User: The target is an ankyrin repeat-containing protein from Moumouvirus.

Target sequence: MINEYEFKKYLVDAIRIDNINSAIELIKKHKYYNVALDTSIKENYIMLVKYLIINKYCSIDDAIIISLENLQMEIFSYLKKFVTDLKPLLNVVILNNNADSIIQIMEKIQDPYNFFY

Starting nanobody: QVQLVESGGGVVQPGRSLRLSCAASGSIDSIVTTGWYRQAPGKQRELVASISSIIGSTNYADSVKGRFTISRDNSKNTMYLQMNSLKPEDTAVYYCYAKVAVATGLGGLDYADYWGQGTQVTVSS

Structure prediction before any mutation:
Amino acid sequence: MINEYEFKKYLVDAIRIDNINSAIELIKKHKYYNVALDTSIKENYIMLVKYLIINKYCSIDDAIIISLENLQMEIFSYLKKFVTDLKPLLNVVILNNNADSIIQIMEKIQDPYNFFY
Amino acid sequence: QVQLVESGGGVVQPGRSLRLSCAASGSIDSIVTTGWYRQAPGKQRELVASISSIIGSTNYADSVKGRFTISRDNSKNTMYLQMNSLKPEDTAVYYCYAKVAVATGLGGLDYADYWGQGTQVTVSS
């Protein structure tokens, strides 16, 4: 049995070579779902995020917050299909992040294709 | 919402092959599992083959193992059932099926089943 730190390391290795089967086998074996969700979002690996969400292993709300905090707008766009009201989640993001981060997040929500600064 | 459209059914002699197609449209990013069921006259609808959306794990009814192959082409959002060595016992209406993750009215996930209209496969001499 490996710890969460070792699991994350092996999971990142599988993600970076685009080996979704190995990533999923690691998740099935060790069941560190929240670590897998956070890692998948930070690595922008949408297929593994989809796997975790559609099989109900992870909270949609948590996934949306992590996606916004990491500016993963493709993942956010997928996840928001499952939520009827984003306001409570946006409030969590606002409460937990500094003003500069909130400005970046809100700009990306309104114009995900805009490149400035 | 997911829409499923089958094609490829027909009448064939025993020992021959058919390939069924199922084109999916709509909210297809939310599909968990897709597959084929069949219903022969006077019998209950039964699973023939399924394939999971992400990992591609397949499952087959014992009666079709080694003869039928499920596959998909993600670029066309189309699933296929290759049916080889057909027997009269395979005669049925074949239905394309999808299990789809849907938002609940309470901010969570549930599953819904979607079905095609069915395509007739008849194996007779």

Reply: Every structure and binding outcome here is computed, a judgment from a predicted interface rather than a measurement.

User: Rate the binder replacements G108N and L109I together as positive, negative, or null for affinity.

Reply: Null, the predictions suggest. In CDR3, Asn108 only grazes target Ile60 and Phe82, as glycine does. Ile109 keeps leucine's packing against target Ile53, Lys56, Ile60 and Phe82, and its backbone hydrogen bond to Lys56. The starting nanobody remains the working design.

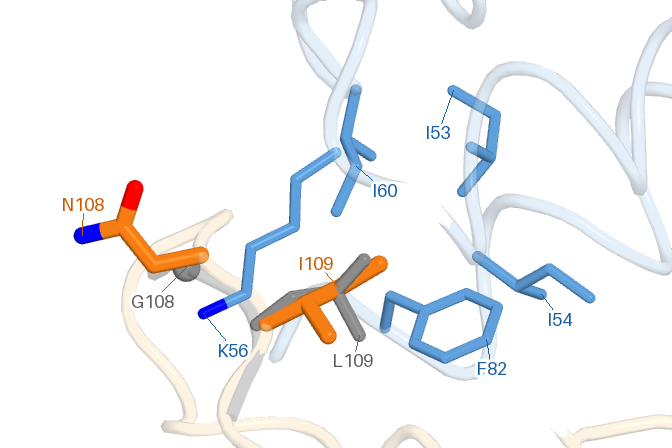
G108N and L109I near target Lys56, Ile60 and Phe82, with old side chains gray, new ones orange and target residues blue. These views use one predicted model apiece and draw its polar contacts as dashes; the text goes by what most predictions agree on, which may be fewer bonds.

User: What's the binding verdict on L106P with G107S?

Reply: Favorable: stronger predicted binding. Neither original CDR3 residue holds a steady contact. Now Pro106 hydrogen-bonds backbone to backbone with target Thr84, while Ser107 hydrogen-bonds to target Asp61 and rests against Val83. Target Phe82 also gains a backbone bond with binder Gly108 and packing from Ala101. The pair may settle the loop against the target, and both enter the working design.

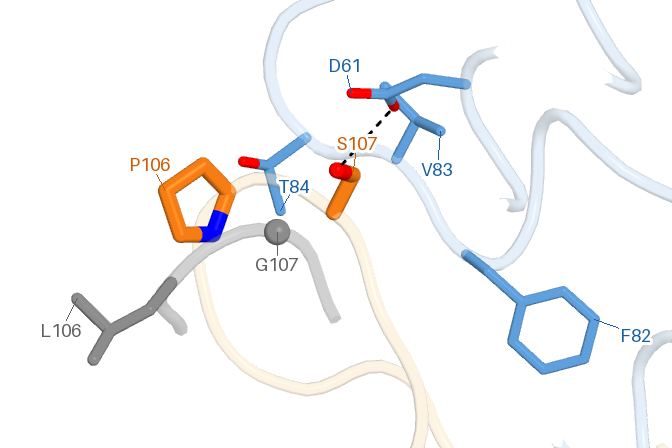
L106P and G107S with target Asp61, Phe82, Val83 and Thr84.

User: Imagine the working design with only S107R changed. How would its affinity compare?

Reply: Lower predicted affinity. Arginine forms a salt bridge with target Asp61, but serine's contact with target Val83 goes, as does binder Gly108's bond to target Phe82. The longer side chain probably displaces the loop, so Ser107 stays.

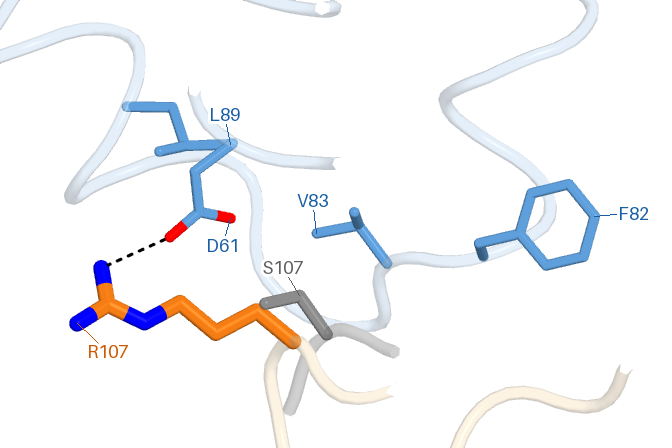
S107R with target Asp61, Phe82 and Val83.

User: Is the design with V32L, S107P and Y111H a stronger binder?

Reply: No, it is predicted to be far weaker and is dropped. In the working design, Val32 and Tyr111 contact target Ile54, and Ser107 bonds to target Asp61. Proline lacks serine's hydroxyl, but with no reliable bound structure, no single replacement can be blamed.

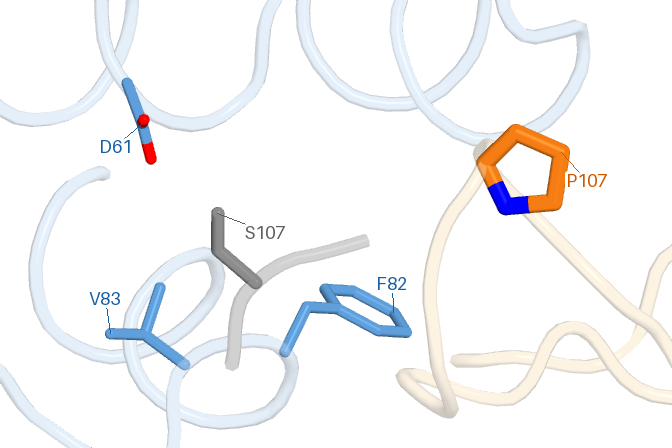
S107P laid onto the earlier design's pose, with target Asp61, Phe82 and Val83.

User: How do P106I, L109F and Y111D rate together: positive, negative, or null?

Reply: Strongly negative in the prediction, so none is kept. They alter residues that engage target Thr84, Ile60, Phe82 and Lys56 all at once. This design cannot be placed confidently on the target, leaving the cause unclear.

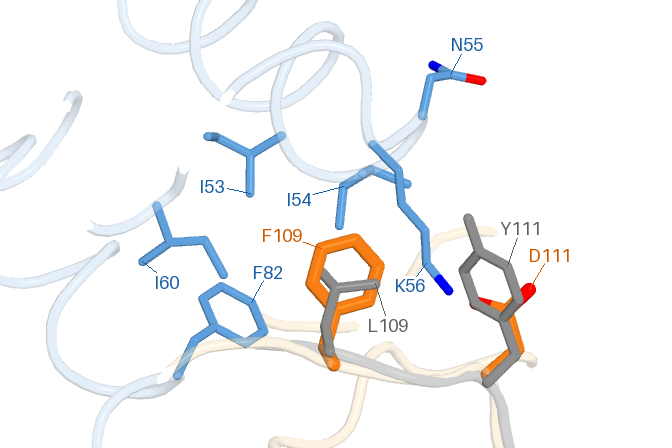
L109F and Y111D with target Ile54, Lys56, Ile60 and Phe82.

User: What's the verdict on V32I, I55T and L109V?

Reply: Favorable: binding is expected to strengthen. In CDR1, Ile32 still leans on target Ile54. In CDR2, Thr55 trades packing against target Ile24 for light contact with Ile20, Asn21 and Ile24. Val109 keeps target Ile60 and Phe82 but releases Ile53 and Lys56, and binder Ala101 leaves target Ile54. These thinner contacts don't explain the gain. All three replacements carry forward.

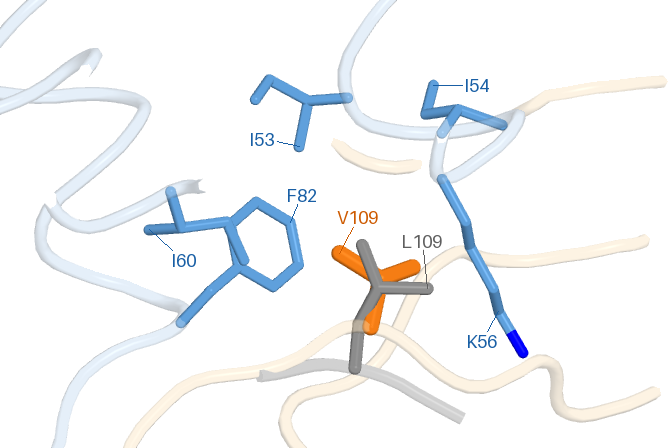
L109V with target Ile53, Lys56, Ile60 and Phe82.

User: Suppose the working design takes V102E and P106F. How would affinity compare?

Reply: It is computed to be lower, and both are left behind. Glu102, like valine, only brushes target Phe82. Phe106 loses proline's backbone bonding to target Thr84, a plausible cause, though this design doesn't separate the replacements.

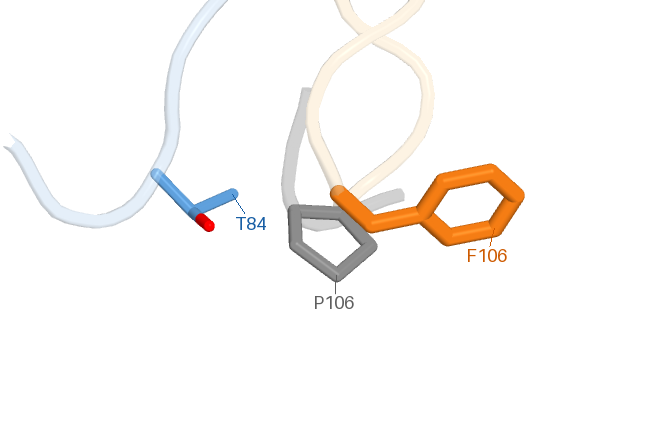
P106F beside target Thr84.

User: Is the design with P106F alone a stronger binder?

Reply: No, it is modelled as weaker, so this replacement hurts even without V102E. Bonding to target Thr84 again gives way to glancing contact with Phe82 and Thr84. Proline's ring probably holds the backbone in a shape suited to that bond, and Pro106 stays.

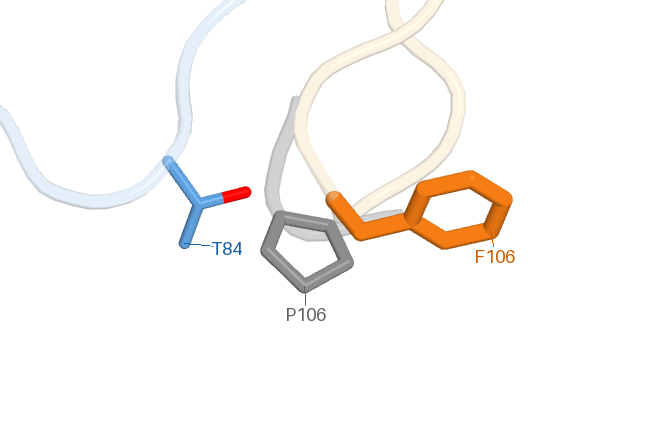
P106F as a single replacement, with target Thr84.

User: Rate A101L with V109L for affinity.

Reply: Strongly negative, by prediction, with no trustworthy bound arrangement. Ala101 and Val109 both sit against target Phe82, so enlarging them may crowd it. Earlier designs accommodate Leu109, which casts suspicion on Leu101 without isolating it. Neither is kept.

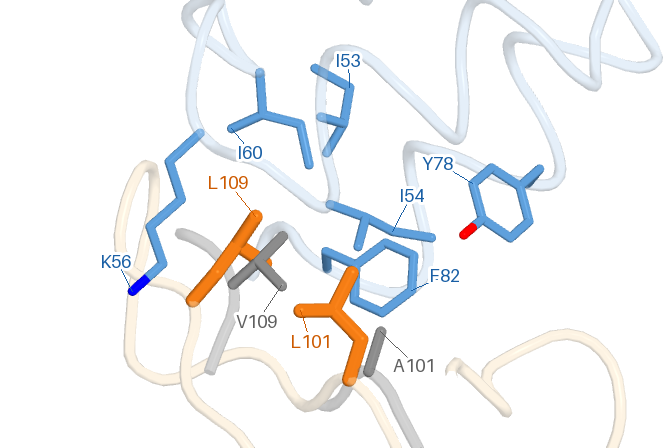
A101L and V109L with target Ile60, Tyr78 and Phe82.

User: What's the binding verdict on D29M, V102N and A103L?

Reply: Unfavorable: much weaker predicted binding. Methionine cannot reproduce Asp29's salt bridge to target Lys81, and leucine adds bulk where Ala103 meets target Phe82, which Val102 only skims. No dependable complex emerges to test either explanation, and the working design stands.

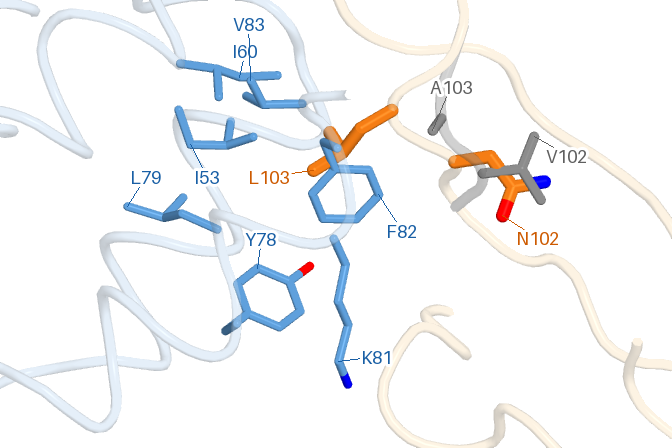
V102N and A103L laid onto the earlier design's pose, with target Tyr78, Lys81 and Phe82.

User: Imagine a version differing only by S30T. How would its affinity compare?

Reply: Higher predicted affinity. Serine and threonine at this CDR1 position both make only slight contact with target Lys81 and Phe82, but neighboring binder Asp29 gains a backbone hydrogen bond to target Lys50. Threonine's branched side chain may steady the loop. Thr30 joins the working design.

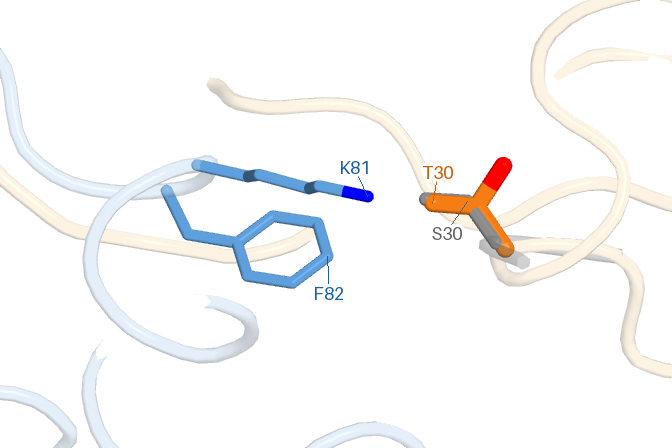
S30T with target Lys81 and Phe82.

User: Is the G108L design a stronger binder?

Reply: No, it is expected to be far weaker. Leu108 loses glycine's backbone bond with target Phe82 and hardly engages that residue or Ile60. Binder Ser107 bonds to Phe82 instead, but binder Pro106 and Asp29 lose their hydrogen bonds to target Thr84 and Lys50, respectively. This loop shape seems to need glycine's flexibility; the earlier tolerance of Asn108 comes in a loop without these bonds. Gly108 stays.

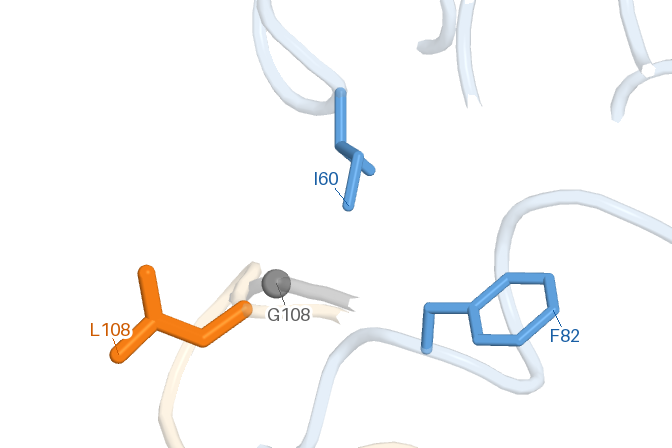
G108L with target Ile60 and Phe82.

User: Rate binder I54Y, G108F and Y111Q together: positive, negative, or null?

Reply: Strongly negative, as computed, and all are discarded. The binder's Ile54, in CDR2, normally nestles against target Met47, Lys50, Tyr51 and Ile54, where tyrosine may fit poorly. Losing Gly108 is also suspect, given G108L, and Tyr111's contacts are at risk. The design finds no convincing placement, so the cause remains open.

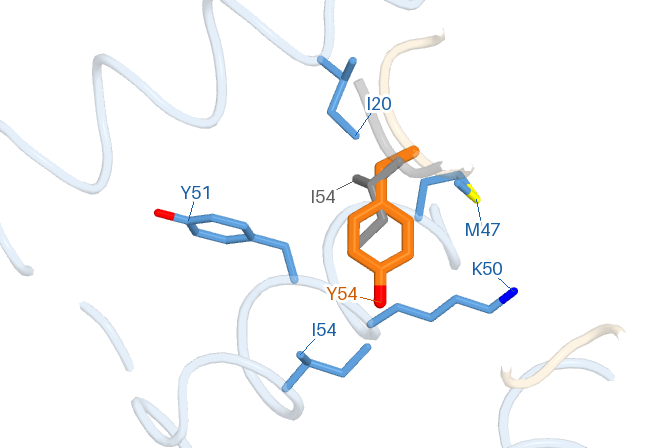
Binder I54Y with target Met47, Lys50, Tyr51 and Ile54.

User: What's the binding verdict on Y111E?

Reply: Favorable: stronger modelled binding. Tyr111 hydrogen-bonds to the backbone of target Ile54 and lies against Lys56, whereas Glu111 has no lasting contact. Binder Val109 gains packing against target Ile60, while Ser107 loses target Val83. The contacts don't readily explain the gain, though glutamate might attract target Lys56 from a distance. Glu111 is kept.

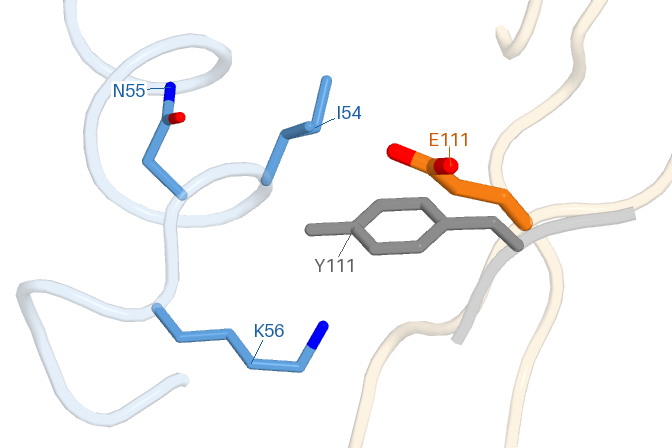
Y111E with target Ile54, Asn55 and Lys56.

User: Picture the working design with just S107D. How would affinity compare?

Reply: Far lower, according to the prediction. Asp107 loses serine's hydrogen bond to target Asp61 and merely grazes Ile60. Binder Pro106 and Gly108 lose their backbone pairing with target Thr84 and Phe82, and binder Ile54 slips off target Lys50. Repulsion from Asp61 plausibly shifts the loop, so serine stays.

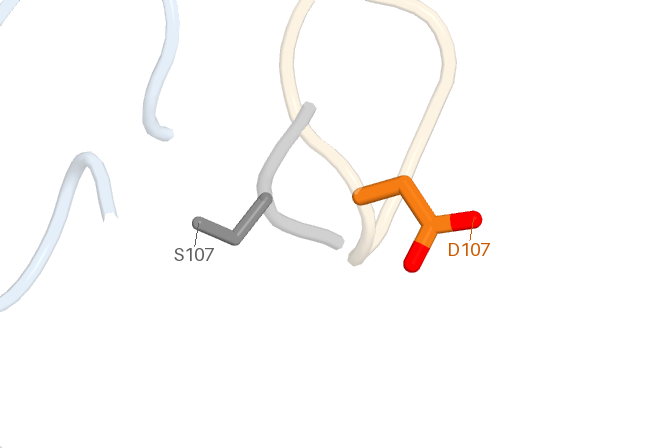
S107D with the old binder laid onto the new pose and no target residue close enough to draw.

User: Which design is best overall?

Reply: The one carrying S30T, V32I, I55T, L106P, G107S, L109V and Y111E. It is predicted to bind far better than the starting nanobody, with a confidently modelled interface.

Final sequence: QVQLVESGGGVVQPGRSLRLSCAASGSIDTIITTGWYRQAPGKQRELVASISSITGSTNYADSVKGRFTISRDNSKNTMYLQMNSLKPEDTAVYYCYAKVAVATGPSGVDEADYWGQGTQVTVSS

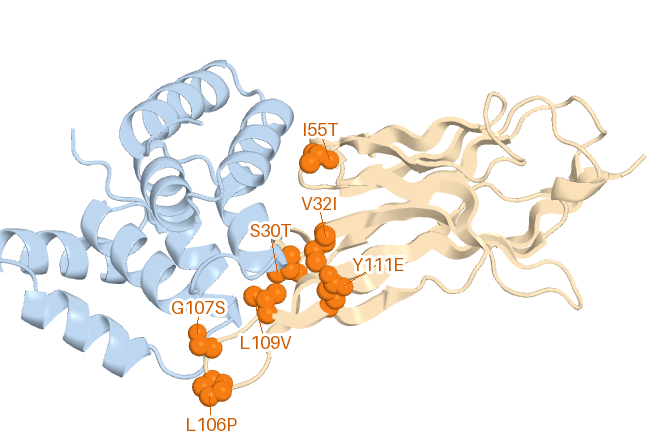
The whole final complex, with the target pale blue, the binder pale orange and side chains that differ from the start as orange spheres.

User: What does this target want from a binder?

Reply: The predictions favor a CDR3 whose backbone pairs with the target's: rigid Pro106 at target Thr84 and flexible Gly108 at target Phe82. Between them, small, neutral Ser107 hydrogen-bonds to target Asp61. Compact hydrophobic Ala101, Ala103 and Val109 gather around Phe82, with Val109 also reaching target Ile60 and bonding through its backbone to Lys56.

In the other loops, acidic Asp29 engages target Lys81 and Lys50, apparently helped by Thr30. Hydrophobic Ile32 covers target Ile54, the binder's own Ile54 lies against target Met47, Lys50 and Tyr51, and Thr55 meets target Ile20. At binder position 111, glutamate is favored over tyrosine despite lacking a steady contact.

The predictions disfavor arginine or aspartate at binder position 107, phenylalanine at 106 and leucine at 108. Extra bulk at 54, 101 or 103 also looks risky, though that evidence comes only from combined replacements.